Side-chain replacements in a nanobody against a secretion system sorting domain

The starting design was a 119-residue nanobody modelled against the strands and neighbouring loops of a secretion system C-terminal sorting domain-containing protein from Ignavibacteriota. All effects on binding described here were inferred by computation, as were the structures, and none was observed experimentally.

Target sequence: MEQNYPNPFNPTTKIRFSVPSQLRGSSLSSNVTLKVFDIYGNEIATLVDGELNSGEHSVVFDATGLPIGEYFYRLSSPTFSQTKSMGIIK

Starting nanobody sequence: QVQLVESGGGLVQAGGSLRLSCAASGSIYSVISRGWYRQAPGKQRELVATILSGGDTIYADSVKGRFTISRDNAKNTVYLQMNSLKPEDTAVYYCRHLYERRLDLLPYWGQGTQVTVSS

Predicted starting complex, target first:
Amino acid sequence: MEQNYPNPFNPTTKIRFSVPSQLRGSSLSSNVTLKVFDIYGNEIATLVDGELNSGEHSVVFDATGLPIGEYFYRLSSPTFSQTKSMGIIK
Amino acid sequence: QVQLVESGGGLVQAGGSLRLSCAASGSIYSVISRGWYRQAPGKQRELVATILSGGDTIYADSVKGRFTISRDNAKNTVYLQMNSLKPEDTAVYYCRHLYERRLDLLPYWGQGTQVTVSS
Repeated sequence: MEQNYPNPFNPTTKIRFSVPSQLRGSSLSSNVTLKVFDIYGNEIATLVDGELNSGEHSVVFDATGLPIGEYFYRLSSPTFSQTKSMGIIK
Repeated sequence: QVQLVESGGGLVQAGGSLRLSCAASGSIYSVISRGWYRQAPGKQRELVATILSGGDTIYADSVKGRFTISRDNAKNTVYLQMNSLKPEDTAVYYCRHLYERRLDLLPYWGQGTQVTVSS
């Protein structure tokens, strides 16, 4: 999963990530979640929740109406998870 | 376990400067963010400045242009240079680090250091 761009941002940012293929070279899908949290660990948004094909994906996060500050986004699948921080500004 | 220790607070006249330090010790995990928050009496704790994953920084509008966050990775230390201080900057300043260990997000807070700006 890549760092979001722009970062910091107002009000939108793009998050790019890859879903790995299995060792057998199949293009099978994987269940993937991409969620946003505040600094207290509260879930703010779900950007992805479902099956995605292996390969590169991107999603736009629209933070309209959220306070300025530090937030976290976490990509999870059966085989990996990764967390990064992002900043919402005016 | 990680322990955060703040230093550098105190009493200063308006227009003055202070430099806060936050040294981290103990077991170090993957760093997600490191920064400073503050809390004035009767107010909620608010962001001052943070270094995000990837190295970009954010500042609260009220401190932008006056405060600078920096780090020394060799010392596991984060700094807050505070210039042109105003009475409204009076608060307890808390160091905050966020680490990741496997599947857990691990927030750590320092004990806080008082900054008082007199007019």

Residues are numbered sequentially along each chain, not by an antibody scheme. In CDR1, I32 lay along target residues T83 to S85, while S33 joined framework Y37 and CDR2 residue T50 in hydrogen bonding to target E70. The rest of CDR2 covered target S85 to G87 and reached Q3, N7 and P8. CDR3 met target I39, F72, R74, S81 and T83. Each round made one or two replacements in the current lead, initially this design, and was compared with it.

Round 1 made the CDR3 replacement L98M, and predicted binding was about the same. Leucine had packed against target F72, and the longer, more flexible methionine touched both F72 and I39. Binder L105 also gained contact with target F37, but hydrogen bonds from binder I32, Y37 and R96 were lost, possibly offsetting the extra packing. The replacement was not kept.

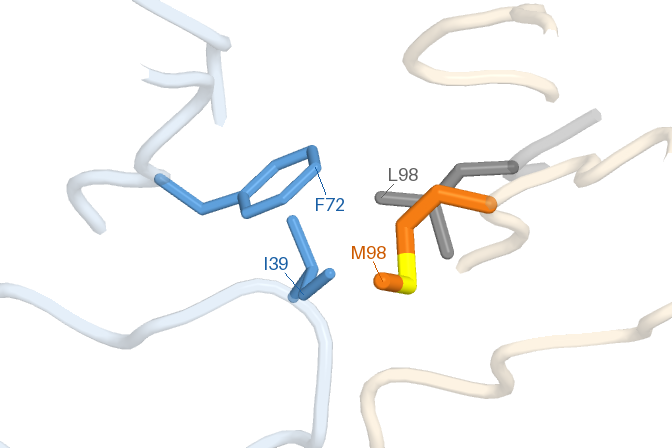
L98M beside target I39 and F72, with the old side chain in gray, the new one in orange and target residues in blue. The close-ups each come from a single predicted structure, whose polar contacts are dashed; only those that persist from model to model count as bonds in the text.

In round 2, S33I in CDR1 and L52H in CDR2 made predicted binding much weaker. S33 had hydrogen bonded to target E70, and L52 had rested on E70, S85, M86 and G87. The variant could not be placed reliably on the target. Losing a hydroxyl or putting a polar ring in a packing position could each have been responsible.

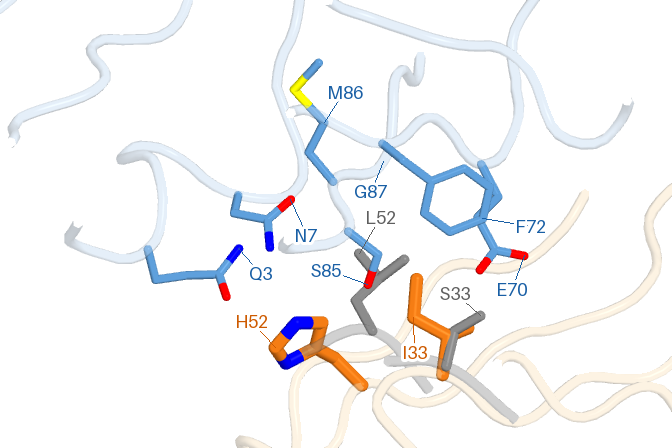
L52H and S33I, laid onto the earlier design's pose, near target E70, F72 and S85 to G87.

Round 3 tested P107Q in CDR3, which left computed binding essentially unchanged. Proline had made no steady contact with the target, and glutamine only grazed target I39. The position appeared peripheral, and the lead retained proline.

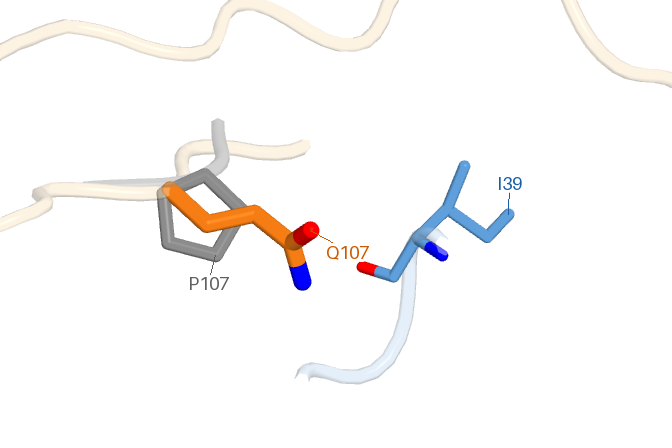
P107Q with target I39.

L52V, in round 4, was strongly disfavored by the calculation. No dependable binding arrangement emerged. Valine is hydrophobic like leucine but shorter and branched nearer the backbone, so it may have been unable to span the surface from target E70 to G87.

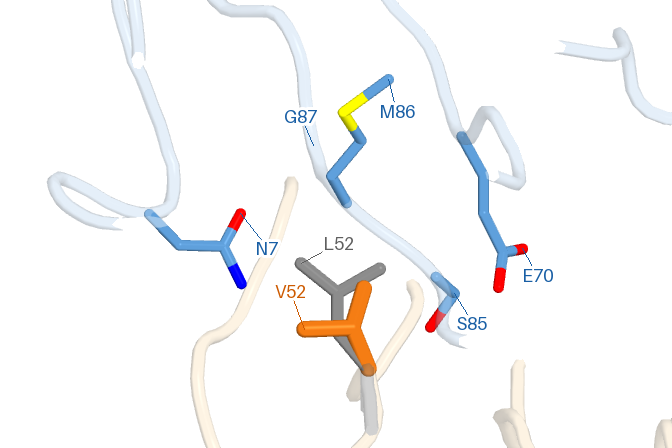
L52V with target N7, E70 and S85 to G87.

Round 5 placed tryptophan at the same CDR2 position, L52W, and computed binding fell sharply. The model again gave no trustworthy orientation, perhaps because the large, rigid ring did not fit the space leucine had occupied. Together with valine, this suggested a requirement for shape as well as hydrophobicity.

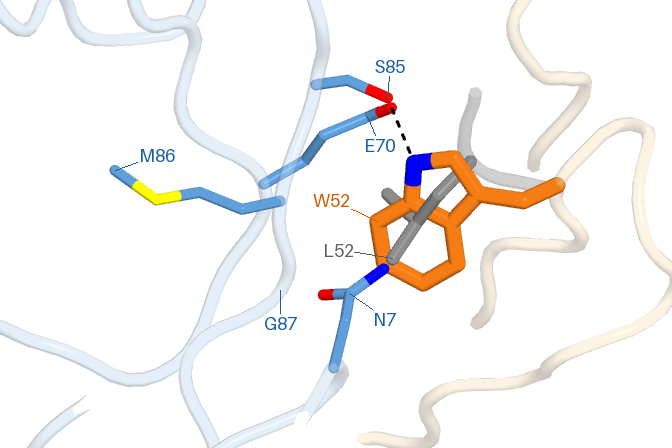
L52W with target N7, E70 and S85 to G87.

Round 6 combined I58L in CDR2 with L103D in CDR3, and predicted binding was stronger. L58 covered the same target residues as isoleucine had: P8, G69, E70 and G87. D103 kept the backbone hydrogen bond to target R74 and exchanged packing on S81 for a hydrogen bond, while binder L52 lost its contact with G87. An acidic side chain plausibly suited the neighbourhood of a serine and an arginine, but neither replacement was tested alone. Both were carried forward in the new lead.

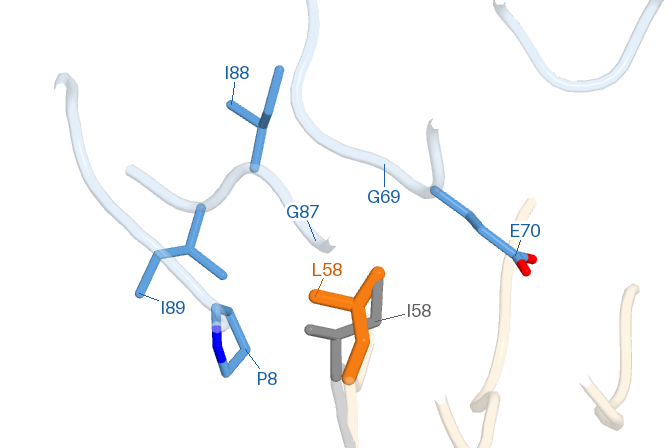
I58L with target P8, G69, E70 and G87 to I89.

With L52F and S53R, both in CDR2, round 7 gave far weaker predicted binding. L52 had packed on target E70, S85 and M86. S53 had hydrogen bonded to target Q3 and S85 and lain against K84. The variant's position was too uncertain to assign new contacts. Both side chains were bulkier, and arginine would also have brought positive charge close to K84.

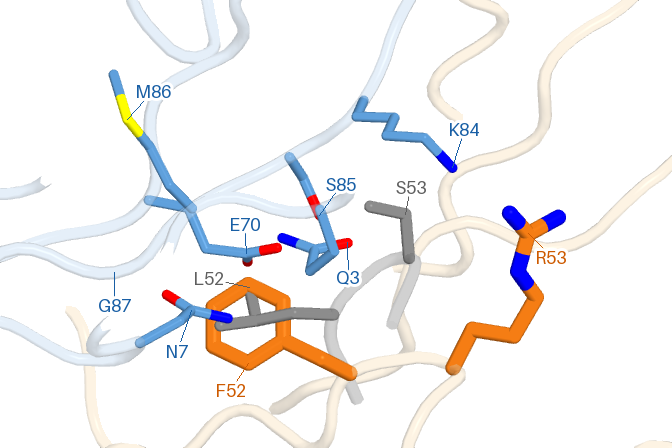
L52F and S53R near target Q3, E70 and K84 to G87.

The round 8 pair, S53P in CDR2 and L98F in CDR3, was computed to be highly unfavorable. F98 still packed on target F72, but P53 only rested on S85, without any of serine's hydrogen bonds. Binder I32 and L52 also lost contacts with S85, and binder G54 lost its backbone bond to target Q3. Proline has neither a hydroxyl nor a backbone NH, which could explain the disruption, although a contribution from F98 was not excluded.

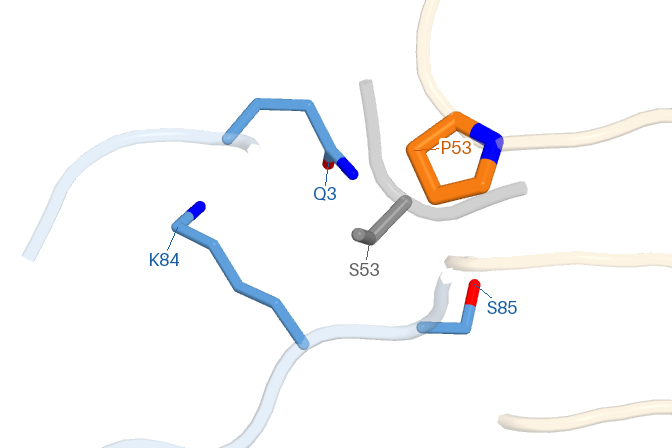
S53P with target Q3, K84 and S85.

Computed binding went down steeply in round 9, which paired S53G with D104V in CDR3. No reliable complex was obtained. D104 had only brushed target R74, whereas glycine removed the serine side chain from a well-connected position and made the backbone more flexible. S53G was thus the likelier cause, though the two were not separated.

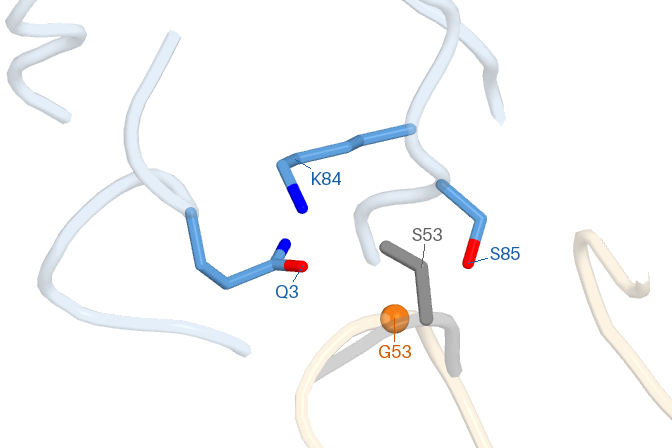
S53G with target Q3, K84 and S85.

Round 10 tested S53D alone, and predicted binding was much weaker. The nanobody had no well-defined placement, despite the prospect of pairing aspartate with target K84. Aspartate is larger than serine and its side chain cannot donate a hydrogen bond. The site beside target Q3 and S85 therefore seemed to favor a small, neutral hydroxyl.

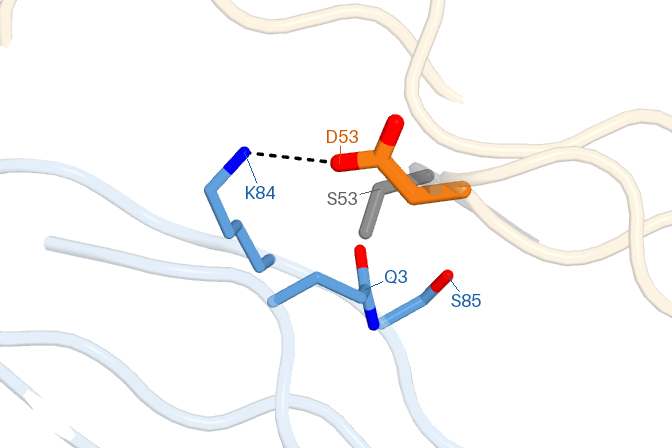
S53D with target Q3, K84 and S85.

In round 11, the calculation heavily disfavored L58F in CDR2 combined with R96N in CDR3. R96 had formed a salt bridge with target E70 and a hydrogen bond to the I39 backbone, and the variant yielded no credible arrangement. Asparagine lacks arginine's charge and reach, while phenylalanine may have crowded the surface that L58 covered at target P8, G69 and G87.

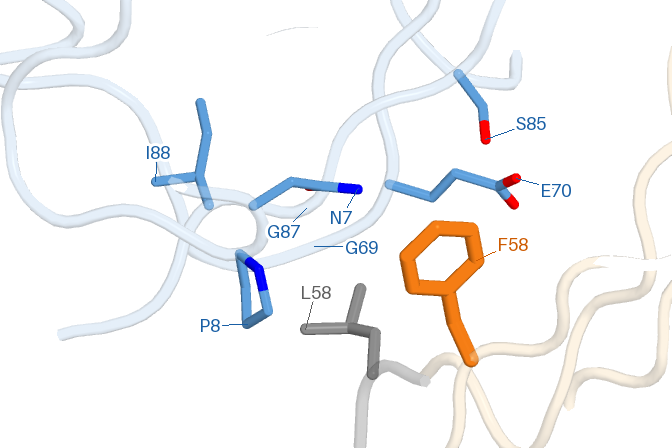
L58F near target P8, G69, E70 and G87.

Round 12 introduced R96K and L105F in CDR3, with little change in computed binding. K96 preserved the salt bridge to target E70 but not the bond to I39. F105 packed on target F37, F72 and R74, where leucine had touched T83. Binder R101, P107 and W109 gained contacts, while I32 lost its hold on target S85 and L58 left G87. The gains and losses may have cancelled, and neither replacement was adopted.

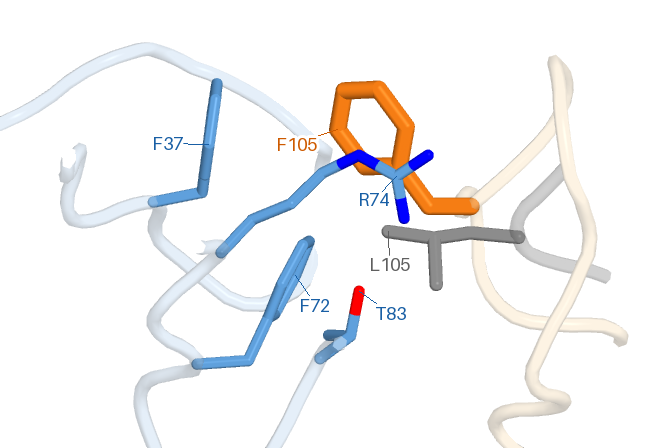
L105F with target F37, F72, R74 and T83.

S33R and D103R, in round 13, lowered computed binding greatly, and no dependable pose was found. Arginine at 33 might have paired with target E70, but was probably too large for the space where serine had bonded to it. At 103, the charge reversal replaced the hydrogen-bond partner of target S81 and would have put a positive group near R74. Either could have contributed.

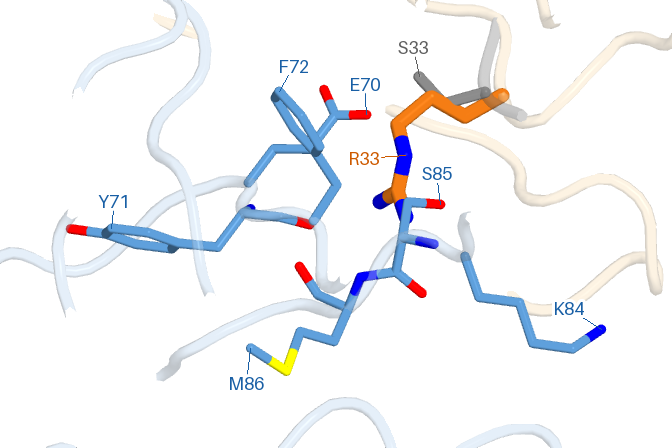
S33R, laid onto the earlier design's pose, near target E70 to F72 and K84 to M86.

Round 14 made two aromatic replacements in CDR2, L52Y and L58F, and the result was computed to be very unfavorable. The leucines had covered adjoining patches around target E70, and the variant could not be positioned with confidence. Crowding was a plausible reason, in line with L52W, but L58F had only been tried in pairs and its own effect stayed unknown.

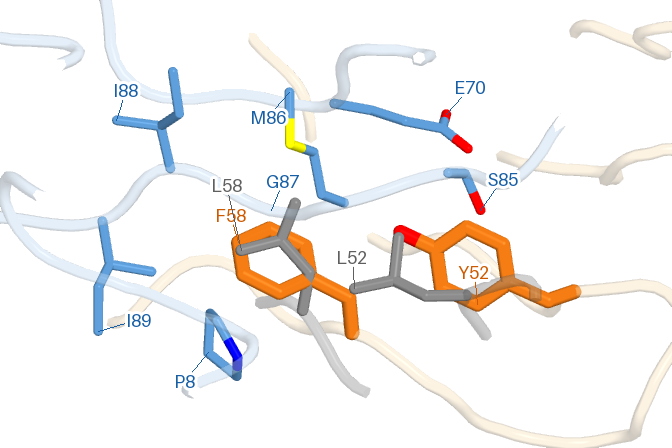
L58F and L52Y near target P8, E70 and S85 to I89.

Round 15 tested L105T in CDR3, and computed binding went up. Leucine had packed on target T83, and threonine touched both T83 and F72, although binder D103 lost its backbone hydrogen bond to R74. The smaller, partly polar side chain may have fitted more closely between an aromatic ring and another threonine. This variant became the current lead.

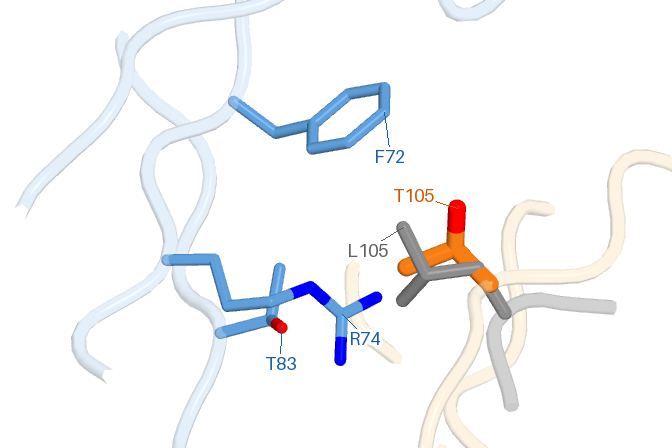
L105T with target F72, R74 and T83.

Predicted binding was far weaker in round 16, after S33T in CDR1 and G54S in CDR2. S33 had bonded to target E70 and the G54 backbone to Q3, and no convincing arrangement replaced these contacts. Threonine keeps the hydroxyl, but its added methyl may have clashed. Alternatively, serine may have hindered a loop conformation available to glycine.

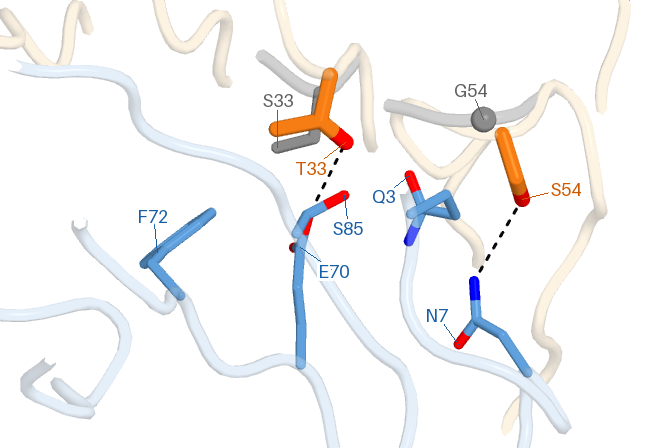
S33T and G54S near target Q3, E70, F72 and S85.

Round 17 paired D56S in CDR2 with E100D in CDR3, and the calculation neither clearly favored nor disfavored them. S56 only skimmed target N7, on which aspartate had packed. The shorter D100 kept the salt bridge to target R74 but lost glutamate's contacts with Q82 and T83. Binder T105 gained a hydrogen bond to T83, and P107 and W109 reached target Y40, perhaps compensating for this and for contacts lost by I32 and L58. The lead was unchanged.

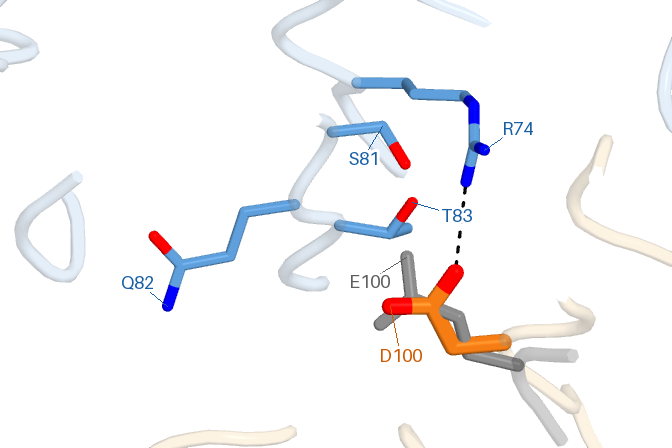
E100D with target R74 and S81 to T83.

The best design overall was that of round 15, carrying I58L, L103D and L105T. Its predicted binding was much stronger than that of the starting design, with moderate confidence in the modelled interface. D103 no longer made a steady contact, and the backbone of binder R102 bonded to target S81.

Final nanobody sequence: QVQLVESGGGLVQAGGSLRLSCAASGSIYSVISRGWYRQAPGKQRELVATILSGGDTLYADSVKGRFTISRDNAKNTVYLQMNSLKPEDTAVYYCRHLYERRDDTLPYWGQGTQVTVSS

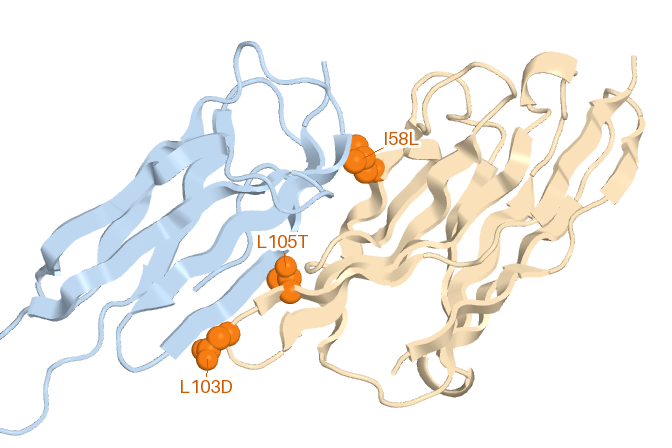
The final complex, with the target in pale blue, the nanobody in pale orange and side chains that differ from the start as orange spheres.

The predictions favored a binder that surrounds target E70 with hydrogen-bonding groups at 33, 37 and 50 and a positive side chain at 96, and that fits closely along target T83 to G87 through I32, L52 and S53. Leucine at 52 and serine at 53 had the clearest support, since even single replacements there were strongly disfavored. Serine at 33, glycine at 54 and leucine at 58 were supported only by paired replacements. In CDR3, the calculations favored a hydrophobic residue at 98 against target F72, an acid at 100 facing R74 and a compact threonine at 105, while 107 tolerated glutamine. They argued against aromatic bulk in CDR2, shortening the side chain at 52, adding charge at 53 and enlarging the side chain at 33.